The target was a response regulatory domain-containing protein from Sphingobacteriaceae.

Target sequence: MQKISILAVGTNEKIMATILRLINQNPQWQGDIALSSETARALLLSANYNLILLGSGSDESKIRLILKDLGQNIPVVLHYGGGSGLLLCEINEALKPSSI

Starting nanobody, numbered sequentially along the chain: QVQLQESGGGLVQAGGSLRLSCAASERTDDILAMGWFRQAPGREREFLAQISFLDGDTYYAESVKDRTTISRDNAKNTVYLEMNNLNADDTGIYFCAASQVMSRRLIELYDYWGQGTQVTVSS

Backbone model:
């Protein structure tokens, strides 16, 4: 069974470690972490992702420019606060197929 | 720039153990993982173990997980590899590596590499 791959980008190590733990608690999900847009680009070049999660300190406009430059259509979710339940809801909503 | 130096290699008897050290010249905030690899002559570089700097979790290649331990001294910029029950197939050059990302599936994303230390297992 192929896991759903989530790339999480943010600058706060403690927050990003928490996010990684929450993602990996779901056996259907797999998380990778980048602390900068530059390292996020390296991951996007090396693997396929189903979702990008942007946390505190991330640069949304730069990430979207990188996706455009790479020709990738990956949903982007902004998670700047809230508990684990909100994070899981945001991820699940973003993973739903587009109806348009 | 991070520089990595392995130590602890050499000649080891079959059935014995090795303990390798990897000293980093400096810790930077952008290093998220360190790992150990090895390469026998004429073979591809093989992942052995990784330790996360984010949460301390460890990951091992399936082929060696039963006899291998990676650890980190948080007070030092040093990561260790212990491997037991060595055999001739364990002979090779062992490399320490560091990555600016945390990804268990993307071995190619290790940005910094040591020069390697030779381990030779004799019968």
């Amino acid at each position: 069974m192929q896991k759903i791959s989530i790339l999480a980008v943010g600058t706060n190590e403690k927050i990003m470690a928490t996010i990684l733990r929450l993602i990996n608690q779901n056996p259907q999900w797999q998380g990778d972490i980048a602390l900068s847009s530059e390292t996020a680009r390296a991951l996007l070049l090396s693997a396929n992702y189903n979702l990008i999660l942007l946390g505190s300190g991330s640069d949304e406009s730069k990430i979207r420019l990188i996706l455009k430059d790479l020709g990738q259509n990956i949903p982007v979710v902004l998670h700047y606060g809230g508990g684990s339940g909100l994070l899981l809801c945001e991820i699940n909503e973003a993973l739903k197929p587009s109806s348009i | 720039q991070v520089q990595l130096q392995e130590s602890g290699g050499g000649l080891v008897q079959a059935g014995g153990s090795l303990r390798l050290s990897c000293a980093a010249s400096e810790r930077t905030d952008d290093i998220l993982a360190m790992g150990w690899f090895r390469q026998a002559p004429g073979r591809e570089r093989e992942f052995l173990a990784q330790i996360s700097f984010l949460d301390g979790d460890t990951y091992y290649a399936e082929s060696v997980k039963d006899r291998t331990t990676i650890s980190r001294d948080n007070a030092k910029n040093t990561v260790y590899l212990e491997m037991n029950n060595l055999n001739a197939d364990d002979t090779g050059i062992y490399f320490c590596a560091a990555s600016q990302v945390m990804s268990r599936r993307l071995i190619e994303l290790y940005d910094y590499w040591g020069q390697g230390t030779q381990v030779t297992v004799s019968s």

All structures and binding changes here were computed, and none were measured.

In round 1, S103D was predicted to weaken binding sharply. The binder's S103, in CDR3, had rested against the target's strand residue D32 and hydrogen-bonded to it. With aspartate there, no reliable complex emerged. The swap probably replaced a hydrogen-bond donor with a negative charge facing another negative charge.

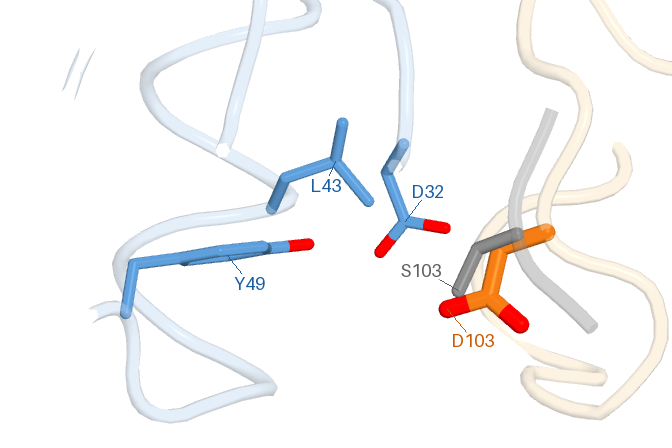
S103D is shown near target D32, L43 and Y49, with the old side chain in gray, the new one in orange and the target's residues in blue. The close-ups each come from a single predicted structure, whose polar contacts are dashed; a bond that most other predictions lack is treated as absent in the text.

Round 2 tried L54W, and the computed verdict was strongly unfavorable. In CDR2, L54 had lain against the target's helix residue E13 and strand residue I33. The tryptophan variant could not be placed with confidence, perhaps because its rigid double ring did not suit the space between helix and strand.

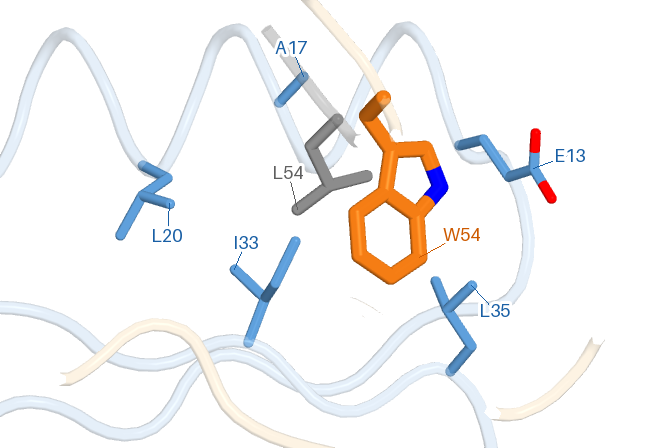
L54W is shown with target E13, A17, L20, I33 and L35.

With L32M in round 3, the binder was expected to hold the target far less well. Its L32, in CDR1, had made hydrophobic contact with target I33 and L35, and the variant's position on the target was uncertain. Methionine is also greasy, but it is unbranched and more flexible, so leucine's shape may have mattered.

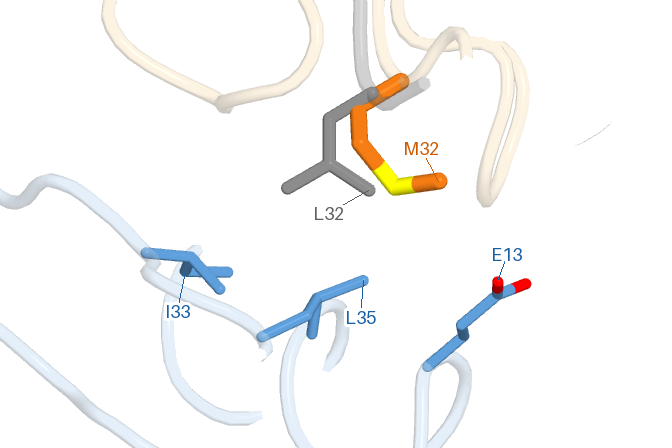
L32M is shown with target E13, I33 and L35.

Carrying L54K in round 4, the modelled complex appeared much less stable than the incumbent, still the starting design. Lysine might in principle have paired with target E13, but no dependable binding mode was found. Leucine's nonpolar contact with target I33 was probably worth more than that possible salt bridge.

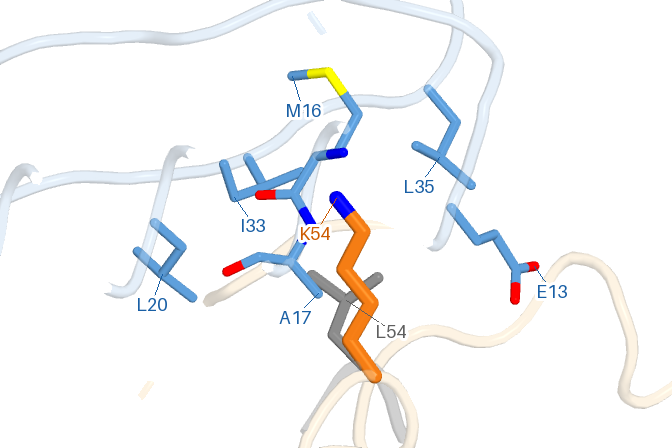
The L54K variant is laid onto the earlier design's pose, near target E13, A17, L20 and I33.

The Q100D variant of round 5 was predicted to bind far less tightly than the incumbent. The binder's Q100, in CDR3, had touched T39 on a target helix, and the variant had no trustworthy placement. Aspartate is shorter and charged, though that single contact did little to explain so large a drop.

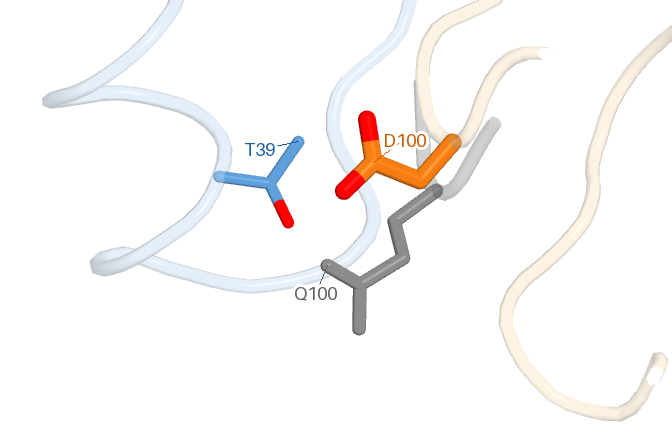
Q100D is shown beside target T39.

In round 6, L32I+L54F+D55N+R105K was predicted to weaken binding greatly. Besides changing both leucines that met target I33, it altered CDR2's D55, which had only grazed target L20 and R21, and CDR3's R105. That arginine had formed a salt bridge with target D32, hydrogen-bonded to S5 and leaned on Q30. Lysine keeps the charge but lacks the broad guanidinium group that can serve several partners. The complex became uncertain, and no one swap could be blamed.

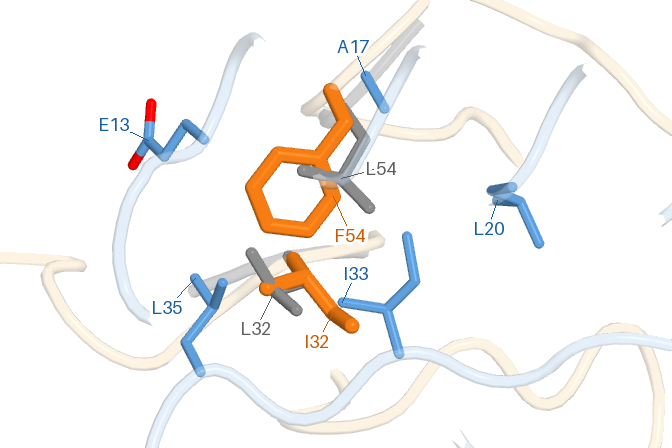
L54F and L32I are shown with target E13, A17, L20, I33 and L35.

Round 7 evaluated R104P, and the computed call was heavily against it. The binder's R104 had barely brushed target N24 and D32, yet the variant yielded no convincing complex. The backbone offered a possible explanation: proline restricts it and removes an amide hydrogen, here between S103 and R105, both of which engaged target D32.

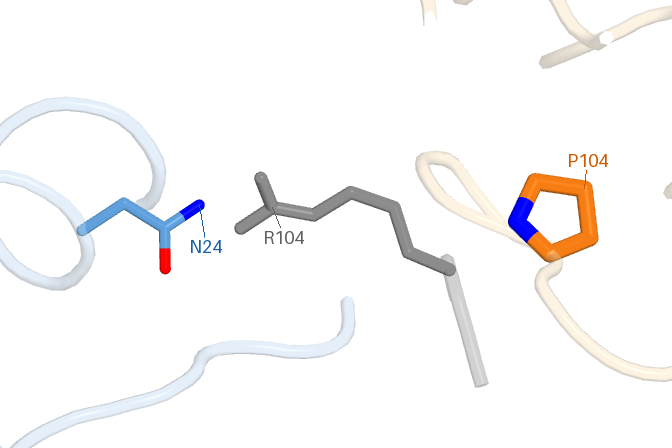
The R104P variant is laid onto the earlier design's pose, near target N24.

With L54I in round 8, predicted binding was far poorer. Leucine's contacts with target E13 and I33 gave way to an unresolved binding mode, even though isoleucine has the same size and similar hydrophobicity. Together with the tryptophan and lysine results, this suggested that the site was selective for leucine's shape as well as its nonpolar character.

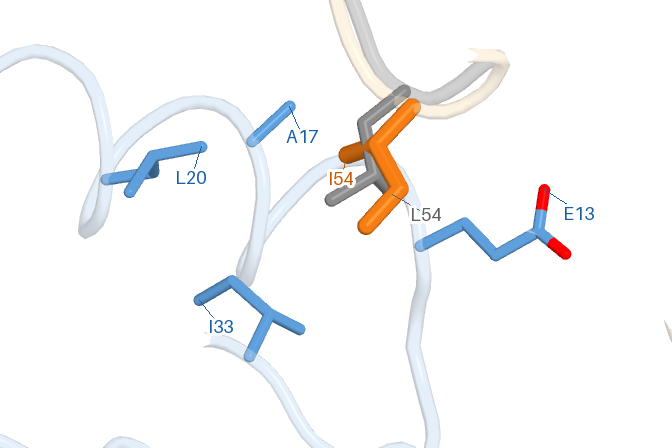
L54I is shown with target E13, A17, L20 and I33.

Carrying S103T in round 9, the modelled complex appeared more stable, and this variant became the incumbent. Threonine kept serine's hydrogen bond and close contact with target D32 and also reached L43 on a target helix. Unlike aspartate, it preserved the hydroxyl, and its extra methyl group plausibly supplied a little hydrophobic packing.

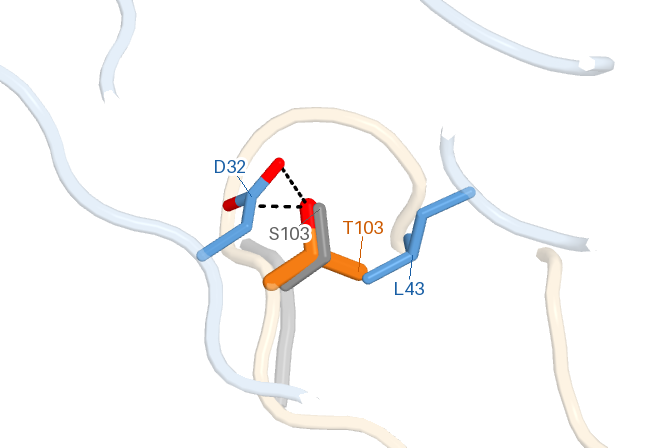
S103T is shown with target D32 and L43.

The D57R variant of round 10 was predicted to bind much less tightly than the new incumbent. The binder's D57, in CDR2, had made no consistent contact with the target, and with arginine there the complex could not be modelled confidently. The contacts did not explain this result.

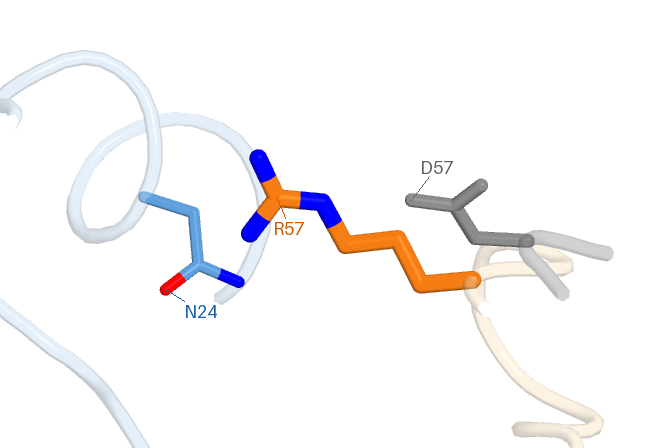
D57R is shown near target N24.

In round 11, D57R+T103S+I107H+D111A was predicted to strengthen binding, and all four swaps were carried forward. The binder's R57 only skimmed target R21. Its restored S103 kept the hydrogen bond to target D32 but gave up threonine's contact with L43. Positions 107 and 111 in CDR3 had no steady target contact before or after, while binder R104 now sat near target K3, a pairing of like charges.

None of that accounted for the gain, and no single swap could take the credit. Still, the combination included one swap that had fared badly alone and undid another that had helped, so their effects seemed to depend on the surrounding sequence.

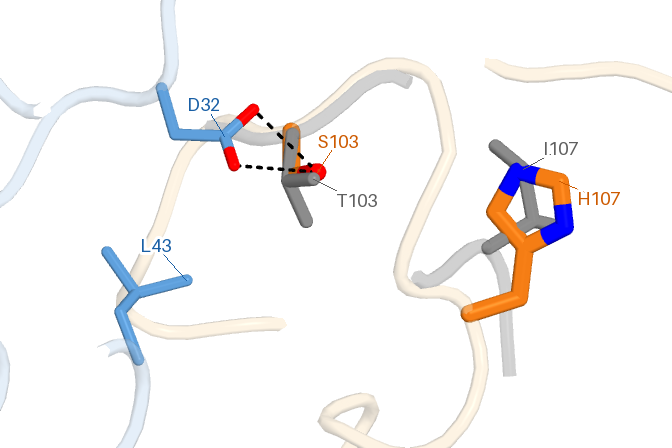
T103S and I107H are shown with target D32 and L43.

Round 12 tested L106S, and the computed call was strongly unfavorable. In the incumbent, CDR3's L106 had rested on target A47, just past the helix carrying L43 and S46. Serine made no lasting contact with the target. A small polar side chain probably left this largely nonpolar patch uncovered.

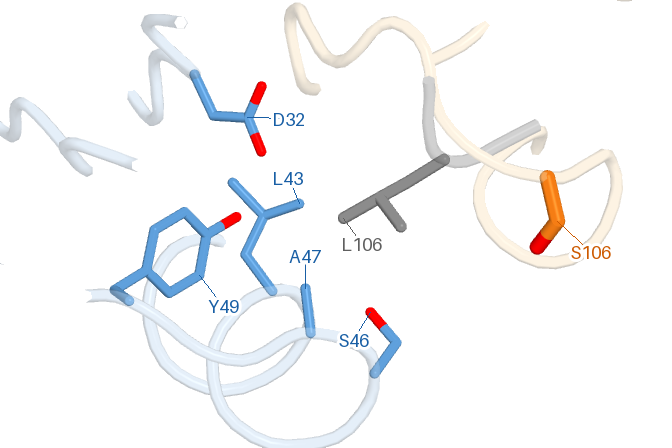
L106S is shown with target L43, S46 and A47.

With L109W in round 13, the binder was expected to bind far worse. Its L109, also in CDR3, had lain against target L43 and S46, and the variant found no credible position on the target. Tryptophan may have been too bulky to sit against that helix face without displacing the loop.

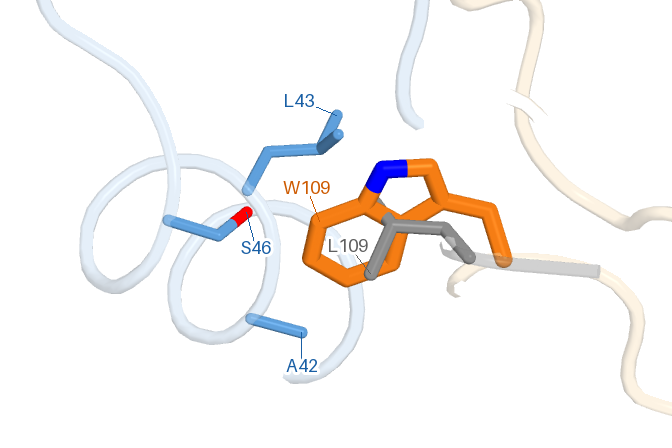
L109W is shown with target A42, L43 and S46.

Carrying L32Y in round 14, the modelled complex appeared far less stable than the incumbent. Leucine had again been covering target I33 and L35, and tyrosine left the binding mode in doubt. With both a flexible chain and an aromatic ring faring poorly there, a close fit to leucine seemed the likeliest explanation.

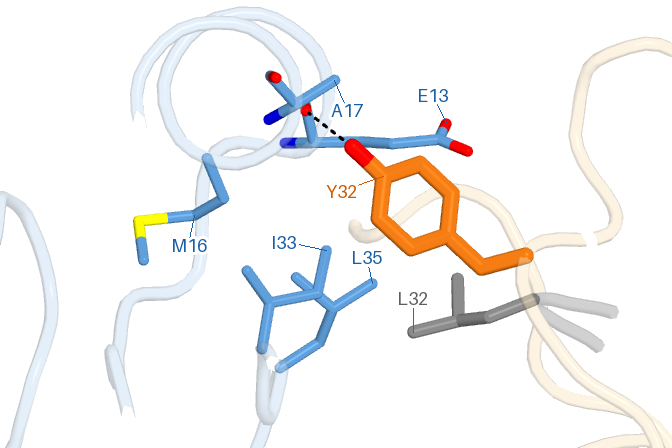
L32Y is shown with target E13, I33 and L35.

The L106V variant of round 15 was predicted to bind more tightly and took over as the incumbent. Where leucine had touched target A47, valine settled against L43 and S46 on the helix. Over in CDR2, binder L54 traded its contact with target E13 for one with L20, a more natural partner for leucine. Taken with the serine result, this suggested that position 106 needed a hydrophobic side chain, and that a compact one let the binder seat better.

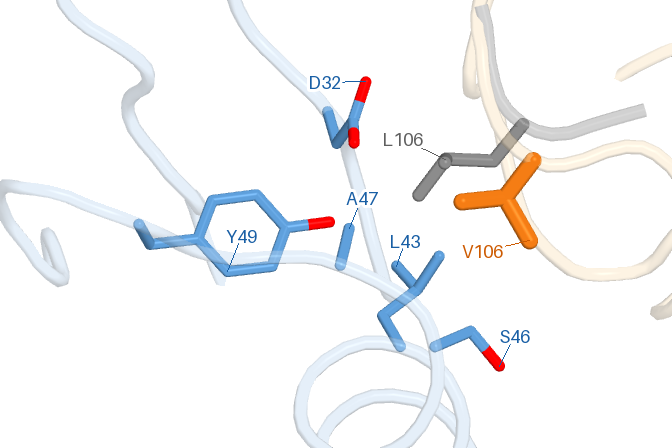
L106V is shown with target L43, S46 and A47.

In round 16, R57K was predicted to leave binding about the same, so the incumbent stayed. The binder's R57 had by then come to rest on target N24, whereas lysine made no steady contact. Elsewhere, binder L54 regained target E13 and binder R105 formed a hydrogen bond to the backbone of target N48. Either those changes compensated, or the N24 contact had contributed little.

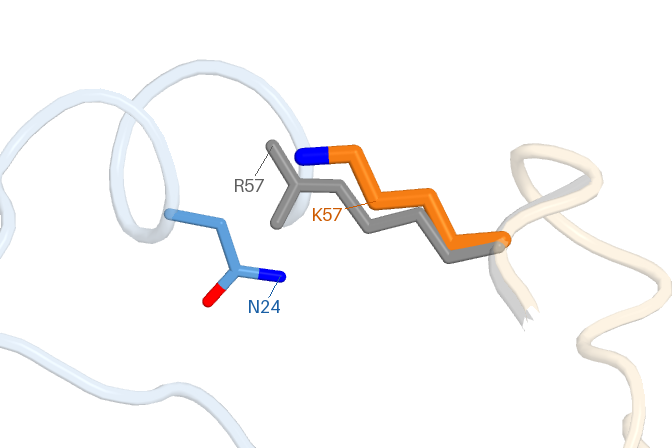
R57K is shown near target N24.

The best design overall came from round 15 and differed from the start by D57R+L106V+I107H+D111A. It was predicted to bind far better than the starting nanobody, with a confidently modelled interface.

Final sequence: QVQLQESGGGLVQAGGSLRLSCAASERTDDILAMGWFRQAPGREREFLAQISFLDGRTYYAESVKDRTTISRDNAKNTVYLEMNNLNADDTGIYFCAASQVMSRRVHELYAYWGQGTQVTVSS

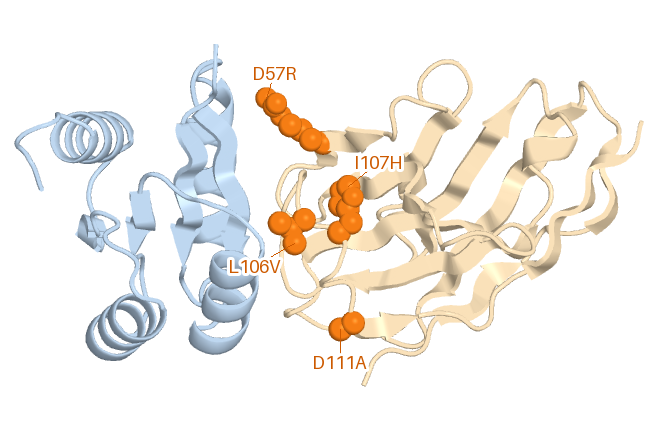
The whole final complex is shown with the target in pale blue, the binder in pale orange and the side chains that differ from the start as orange spheres.

Overall, the predictions favored a binder that gripped the target's strand at D32 and I33 and covered the helices beside it with aliphatic side chains. On the strand, the binder's M102 lay against target I33 and made a backbone-to-backbone hydrogen bond with it, while binder R105 engaged target D32, S5 and Q30, though neither position was varied alone. Binder position 103 did best with a small hydroxyl side chain, serine or threonine, to hydrogen-bond to target D32.

For the hydrophobic contacts, the predictions favored leucine at binder position 32 against target I33 and L35, and at position 54 against target A17, L20 and I33. The target helix around L43 was covered by the binder's untested V101, a compact valine at 106 and leucine at 109. At the edge, arginine and lysine did about equally well at binder position 57, although arginine had helped only as part of a combination.

The changes to avoid, on these predictions, were aspartate at binder positions 100 or 103, proline at 104, serine at 106 and large aromatics at 32, 54 or 109. Even conservative replacements for binder L32 and L54 were strongly disfavored, so the fit of a side chain appeared to count for as much as its hydrophobicity.